Interviewer: The target is a KOW domain-containing protein from Myxococcia: MLTYTPSEKERLLSLCPFQIGERVKFKSGHDLAGKQGTITRIRPSHLIRDKLLIAVDVDDVEDDFENFGYAEHLDRIESKQPPVQTT

The starting nanobody, numbered sequentially, is: QVQLVESGGGLVRPGGSLRLSCAASGSTSGIFYMGWYRQAPGKQRELVARIFSDGDINYADSVKGRFTISRDNAKNAVYLQMNSLKPEDTAVYYCNALHMGPGTLSYWGQGTQVTVSS

Predicted starting complex, target first:
């Protein structure tokens, strides 16, 4: 299994095109292609050097369990929670 | 390519126990998690338990405290110890693995029937 120093983790996370809480859709080439969800976690891959594992809470499934992809498997879509304005 | 072979299903009385086994072969170094789904007649397939390559474990709420998933890394195998079985646990149980290489692909076993009946 691949391991990373704290500096390496920081650098990789800083390069991620996505953020936790963001709405995404799985692209073709992924088993979940066409499904949408919300990013819940991002961490360096222990399987492929210098890739980020992105956990997604997929819409409209009965279980509470996250599904996974890499950044190249995901497209950003509109936010599910619009900003709350306080006035 | 990953091949999954499960075994250990059968007929058992309520309150009984069964142990399911699943052995992975082929390109196993890319397996991110292995686990078990089940499907009862007329219902959607649901996750029962999964164990990640880093050792993390998830259980469905309906099986917590009754089922235990474990892994033998040397054999590339996972096991599901099912205790205190109920009629509601009756289903075909499928071994599943998520392989995260250049693509991300799920692999499935053939399924093994578990029947809990008086």
């Amino acid at each position: 299994m691949l391991t990373y120093t704290p500096s390496e983790k920081e650098r990789l996370l800083s390069l991620c095109p996505f953020q936790i809480g963001e709405r995404v859709k799985f692209k073709s080439g992924h088993d979940l292609a066409g499904k949408q969800g919300t990013i819940t976690r991002i961490r360096p891959s222990h399987l492929i050097r210098d890739k980020l594992l992105i956990a997604v809470d997929v819409d409209d499934v009965e279980d509470d369990f996250e599904n996974f992809g890499y950044a190249e498997h995901l497209d950003r879509i509109e936010s599910k929670q619009p900003p709350v304005q306080t006035t | 390519q990953v091949q999954l072979v499960e075994s250990g299903g059968g007929l058992v009385r309520p309150g009984g126990s069964l142990r399911l086994s699943c052995a992975a072969s082929g390109s196993t170094s890319g397996i991110f998690y292995m686990g078990w789904y089940r499907q009862a007649p007329g219902k959607q397939r649901e996750l029962v338990a999964r164990i990640f390559s880093d050792g993390d474990i998830n259980y469905a709420d309906s099986v917590k405290g009754r089922f235990t998933i474990s892994r033998d890394n040397a054999k590339n195998a996972v096991y599901l110890q099912m205790n205190s079985l109920k009629p509601e646990d009756t289903a075909v149980y499928y071994c599943n693995a998520l392989h995260m290489g250049p693509g991300t692909l799920s692999y499935w076993g053939q399924g093994t029937q578990v029947t809990v009946s008086s």

Designer: All structures and binding effects here come from computer modelling rather than measurement.

Interviewer: What does Ser29Phe + Gly30Tyr + Phe32Ile + Arg50Lys do to the nanobody?

Designer: It comes out behind in the prediction. In the starting template, Phe32 in CDR1 rests against target His46, Leu47, Leu53 and Phe68, while Arg50 in CDR2 hydrogen-bonds to the target's Glu66 backbone. The mutant cannot be placed reliably, so its contacts offer no explanation.

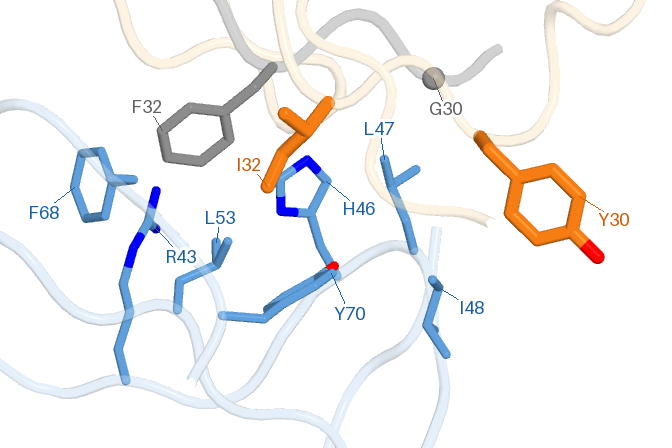
Phe32Ile and Gly30Tyr near target Leu47, Ile48 and Phe68, with old side chains gray, new ones orange and target residues blue. Each close-up shows one of several predicted models, with close polar atoms joined by dashes; only those that persist from model to model count as bonds in the text.

Interviewer: And Phe32Tyr alone?

Designer: The modelled interaction gets weaker, again without a dependable pose. Tyrosine adds only a hydroxyl, which may be poorly accommodated among the target's largely nonpolar side chains here.

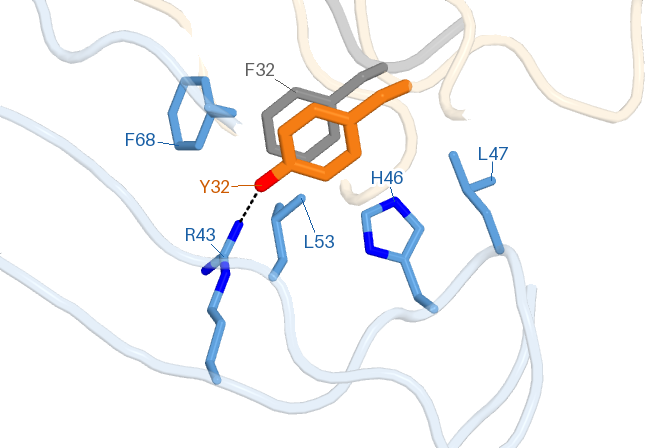
Phe32Tyr beside target His46, Leu47, Leu53 and Phe68.

Interviewer: How about Tyr33Gln + Ser53Met?

Designer: That falls far behind in the prediction. The template's Tyr33 lies against target Phe68, and its Ser53 hydrogen-bonds to target His46. Losing either the ring or the small polar group could matter, but the mutant's placement is too uncertain to tell.

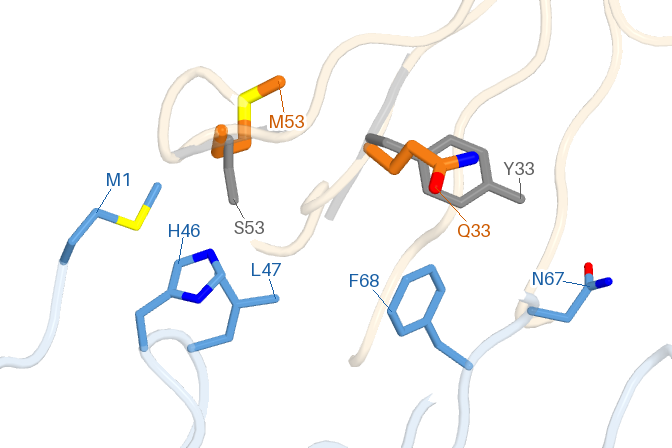
Tyr33Gln and Ser53Met laid onto the template's pose, near target His46 and Phe68.

Interviewer: What happens with Ser29Pro + Ile31Leu + Arg50Gly + Asn58His?

Designer: The modelled interaction gets much weaker. The template's Ser29 and Ile31 only graze target Leu47, whereas Arg50 and Asn58 engage target Glu66 and Phe65. Glycine cannot supply arginine's hydrogen bond, though with no trustworthy pose the cause stays open.

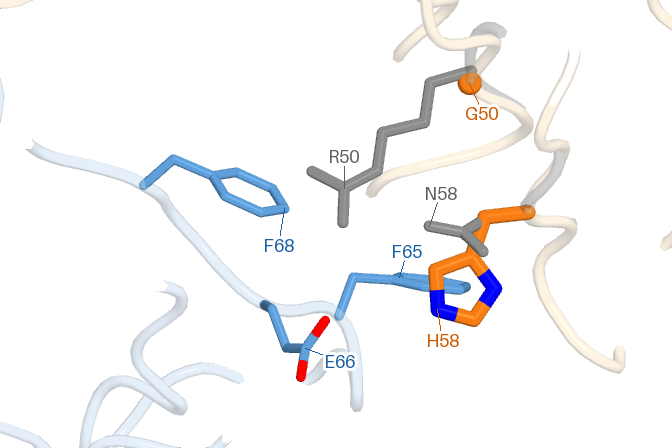
Arg50Gly and Asn58His laid onto the template's pose, near target Phe65 and Glu66.

Interviewer: What about Gly30Phe + Phe32Leu?

Designer: This pair comes out ahead in the prediction and becomes the template. Gly30 hardly reached target Leu47, but Phe30 lies against target Ile48. Leu32 gives up target His46 while keeping Leu47, Leu53 and Phe68. Wider hydrophobic coverage plausibly helps, although neither substitution is tested alone.

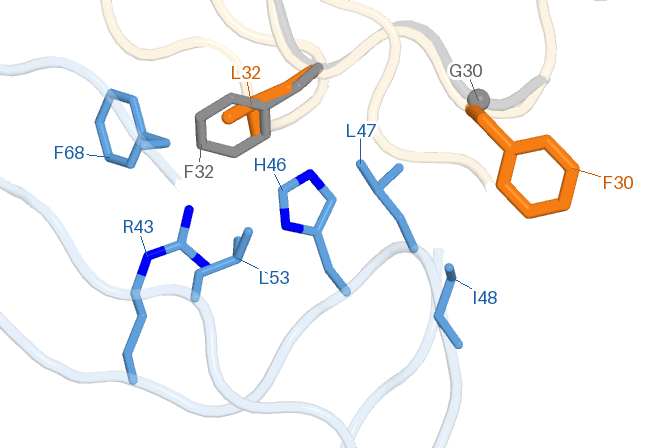
Gly30Phe and Phe32Leu with target Leu47, Ile48, Leu53 and Phe68.

Interviewer: From there, Phe30Leu + Arg50Met + Leu105His + Ser106Asn?

Designer: The modelled interaction weakens. Leu30 still meets target Ile48, but Met50 trades the Glu66 hydrogen bond for contact with target Phe65. In CDR3, His105 only brushes target Asp31, as leucine did, and Asn106 keeps the backbone bond to Asp31 but loses serine's side-chain bond. The binder's Met100 also loses its backbone bond to target Tyr70. Together these losses may outweigh new backbone bonds from binder Thr104 to target Gly29 and Asp31.

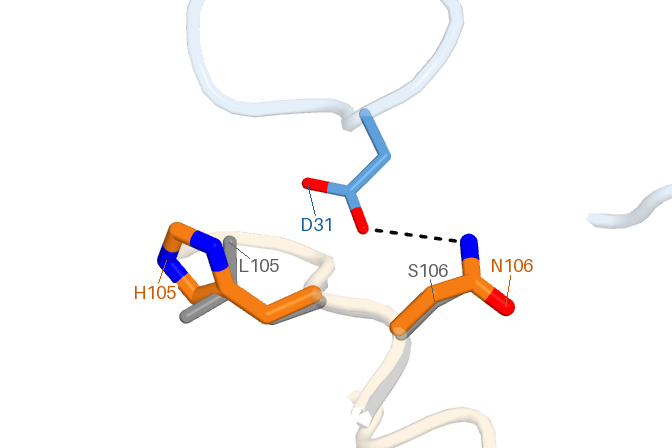
Leu105His and Ser106Asn beside target Asp31.

Interviewer: How does Tyr33Val + Asn58Ile fare?

Designer: It comes out far behind in the prediction. Tyr33 and Asn58 lay against target Phe68 and Phe65 respectively, and neither replacement keeps a stable contact. These branched side chains presumably lack the reach or shape to meet the rings.

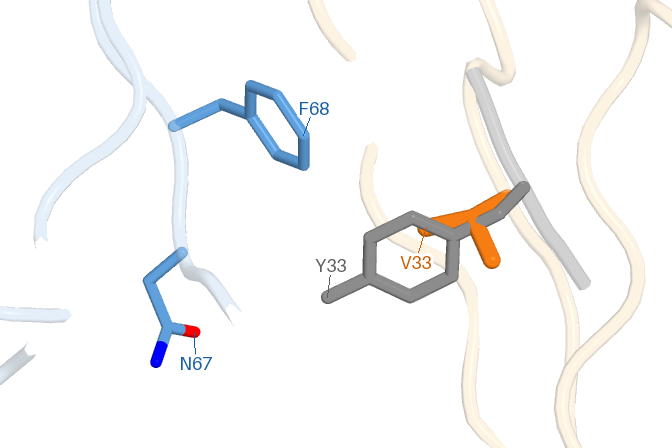
Tyr33Val near target Asn67 and Phe68.

Interviewer: And Ser29Val + Arg50Lys?

Designer: The modelled interaction is much weaker. Lys50 preserves the bond to the target's Glu66 backbone and adds contact with Phe65. However, Val29 loses serine's faint touch on target Leu47, and binder Tyr33 comes off target Phe68. That indirect loss may contribute, but I cannot assign it to either substitution.

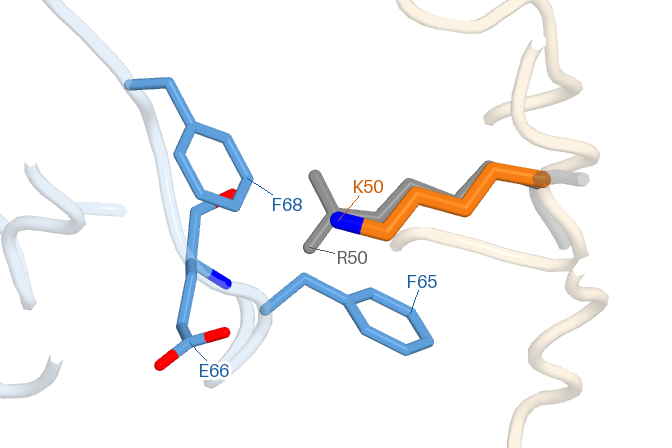
Arg50Lys with target Phe65, Glu66 and Phe68.

Interviewer: What does Ser53Asn + Thr104Val do?

Designer: The modelled interaction gets stronger, making this the template. Asn53 loses the hydrogen bond to target His46 and only skims Met1 and Leu47. In CDR3, where Thr104 leaned on target His73, Val104 meets His30 and pairs its backbone with Gly29 and Asp31. The binder's Pro102 also gains a backbone bond to target His73. Swapping threonine's hydroxyl for a methyl may seat the loop better, though the pair shares the credit.

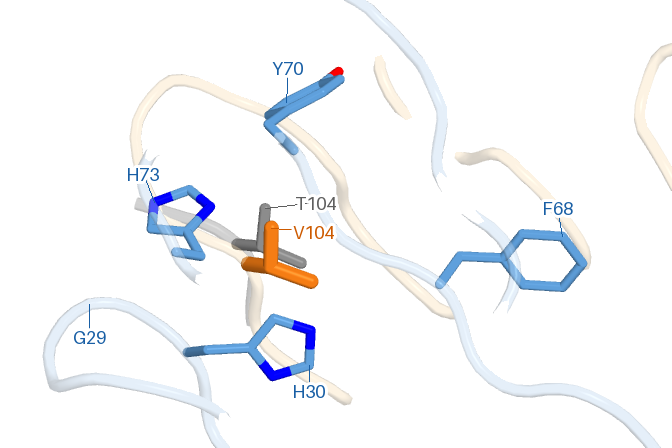
Thr104Val among target Gly29, His30 and His73.

Interviewer: What about Pro102Ser?

Designer: It comes out ahead in the prediction and is carried forward. Serine keeps proline's backbone bond to target His73, and binder Leu105 now settles against target Asp31. Removing proline's ring may let CDR3 adjust its fit.

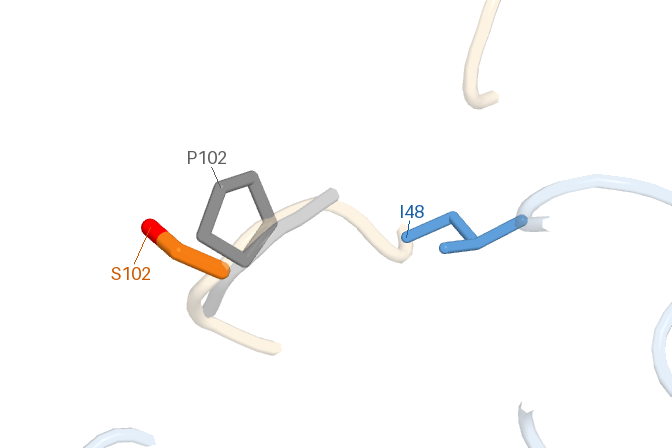
Pro102Ser with target Ile48.

Interviewer: And Val104Tyr?

Designer: The prediction puts it far behind. Tyrosine still touches target His73, but valine's contact with His30 and its backbone bonds to Gly29 and Asp31 disappear. So do the binder's Ser102 bond and Leu105 contact. The ring seems too bulky, displacing the surrounding loop.

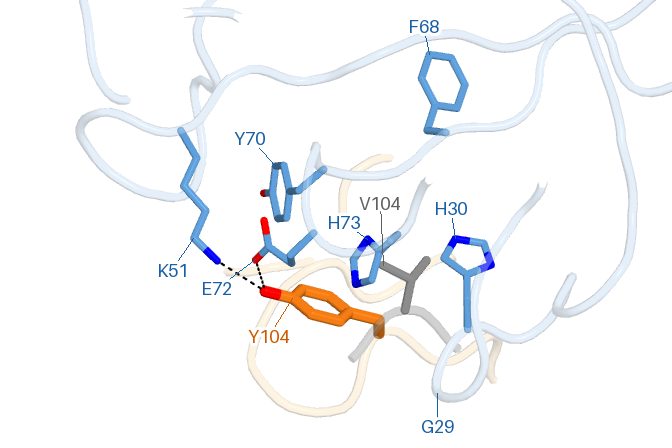
Val104Tyr among target Gly29, His30, Tyr70 and His73.

Interviewer: How about Asn58Asp + Gly101Gln?

Designer: The modelled interaction is essentially unchanged, so the template stays. Asp58 meets target Phe65 as the similarly shaped asparagine did. Gln101, like glycine, only grazes target Ile48 and Tyr70, adding a light touch on His73. The Met100 bond to target Tyr70 disappears without an evident net cost.

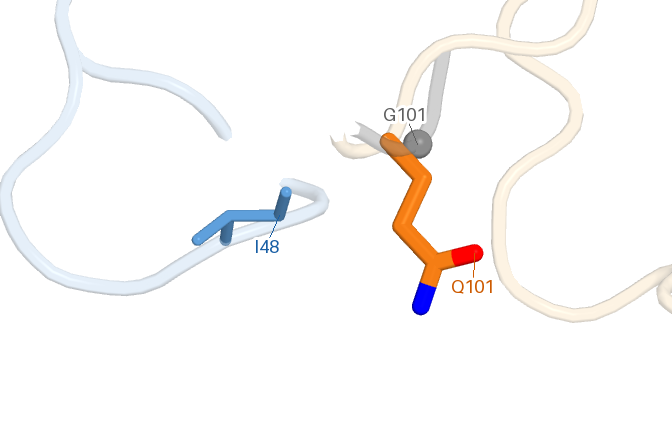
Gly101Gln near target Ile48.

Interviewer: What happens with Phe52Leu?

Designer: It comes out behind in the prediction. Phe52 in CDR2 rests on target Phe68, which leucine scarcely reaches. Binder Asp54 also loses contact with target Met1, and Met100 its bond to target Tyr70. A broad aromatic face probably suits Phe68 better from this position.

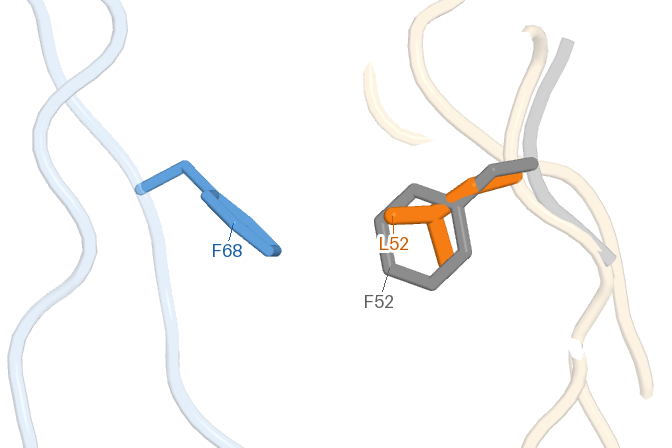
Phe52Leu beside target Phe68.

Interviewer: And Leu32Ser + Tyr33Phe + Ser102Arg + Val104Ile?

Designer: The modelled interaction weakens sharply, and no reliable pose emerges. The template uses Leu32 and Tyr33 around target Phe68, and Ser102 and Val104 around target His73. Serine would remove hydrophobic bulk at 32, but any of the substitutions could contribute.

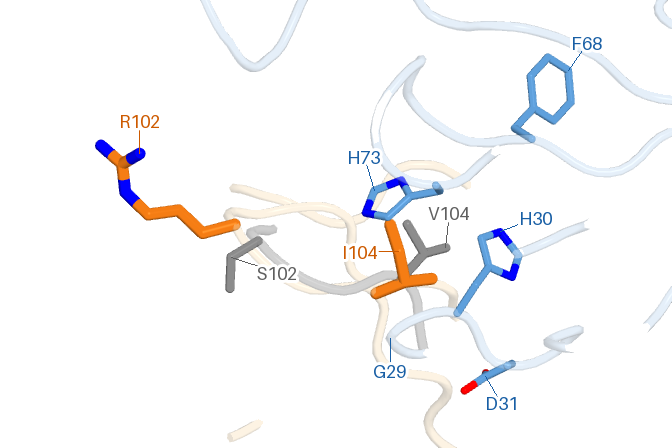
Ser102Arg and Val104Ile near target His30, Asp31 and His73.

Interviewer: What about Ser29Glu + Asn53Ser + Asp54Leu + Gly103Leu?

Designer: That comes out ahead in the prediction and takes over as the template. Glu29 remains marginal against target Leu47, while Ser53 restores the hydrogen bond to target His46. Leu54 gives up aspartate's salt bridge with target Arg43, keeps Met1 and adds His46. Leu103 rests on target Gly29, which glycine only brushed. Added packing and the recovered bond could both help.

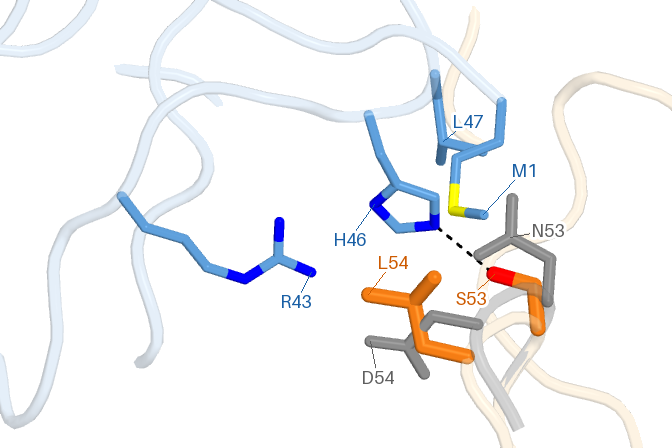
Asn53Ser and Asp54Leu with target Met1, Arg43 and His46.

Interviewer: How does Ile31Gly + Leu54Val do?

Designer: The modelled interaction gets much weaker, and the contacts don't explain why. Gly31 grazes target Leu47 as isoleucine did, and Val54 still meets target Met1 and His46. Glycine might loosen CDR1, but that is conjecture.

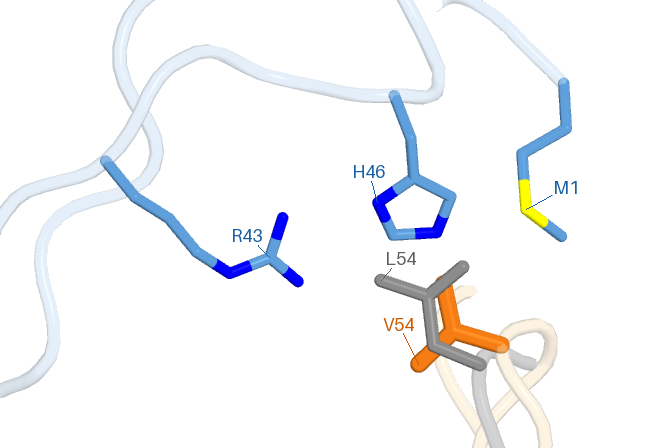
Leu54Val with target Met1, Arg43 and His46.

Interviewer: And Leu54Asp + Asp56Gly + Ser102Arg + Leu103Asp?

Designer: It comes out level in the prediction, leaving the template in place. Asp54 loses target Met1, keeps His46 and regains the Arg43 salt bridge, perhaps an even trade. Position 56 has no lasting contact either way. Arg102 keeps the backbone bond to target His73, and Asp103 still rests on target Gly29, suggesting these positions tolerate varied side chains.

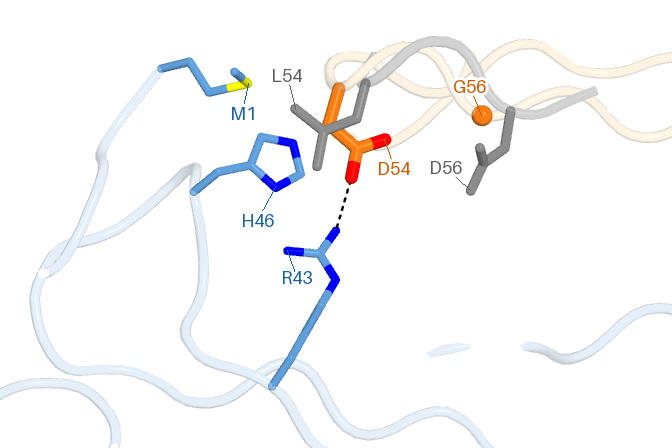
Leu54Asp and Asp56Gly near target Met1, Arg43 and His46.

Interviewer: Which design is best overall?

Designer: The one carrying Ser29Glu + Gly30Phe + Phe32Leu + Asp54Leu + Pro102Ser + Gly103Leu + Thr104Val. It comes out far ahead of the start in the prediction, with a confidently modelled interface.

Its sequence is: QVQLVESGGGLVRPGGSLRLSCAASGSTEFILYMGWYRQAPGKQRELVARIFSLGDINYADSVKGRFTISRDNAKNAVYLQMNSLKPEDTAVYYCNALHMGSLVLSYWGQGTQVTVSS

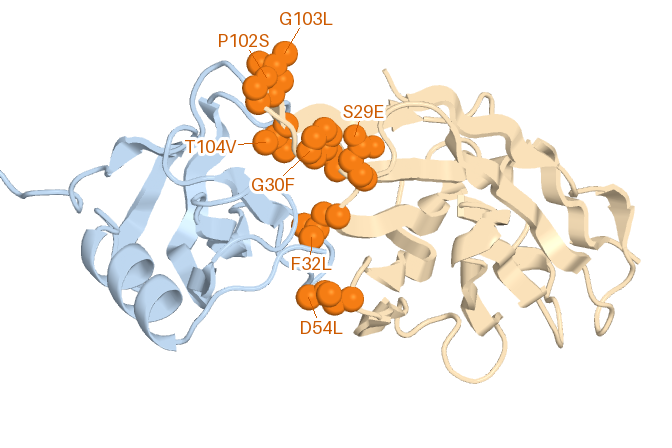
The final complex, with the target pale blue, the binder pale orange and side chains that differ from the start as orange spheres.

Interviewer: What does this target want from a binder?

Designer: The predictions favor hydrophobic and aromatic cover around target Phe68, supplied by binder Leu32, Tyr33, Phe52, Leu98 and Met100, with Phe30 extending onto target Ile48. Beside that patch, binder Arg50 and Ser53 hydrogen-bond to target Glu66 and His46, while Asn58 and the binder's framework Leu47 meet target Phe65. Position 54 appears to accept either leucine for packing or aspartate for a salt bridge.

In CDR3, they favor a compact residue such as valine at 104, backbone bonds to target Gly29, Asp31 and His73, and serine over proline at 102.

They disfavor tyrosine at binder positions 32 and 104, and leucine at 52. Every mutant altering Ile31, Tyr33 or Arg50 also falls behind in the prediction, but always alongside other substitutions, so the case for keeping those residues is less certain.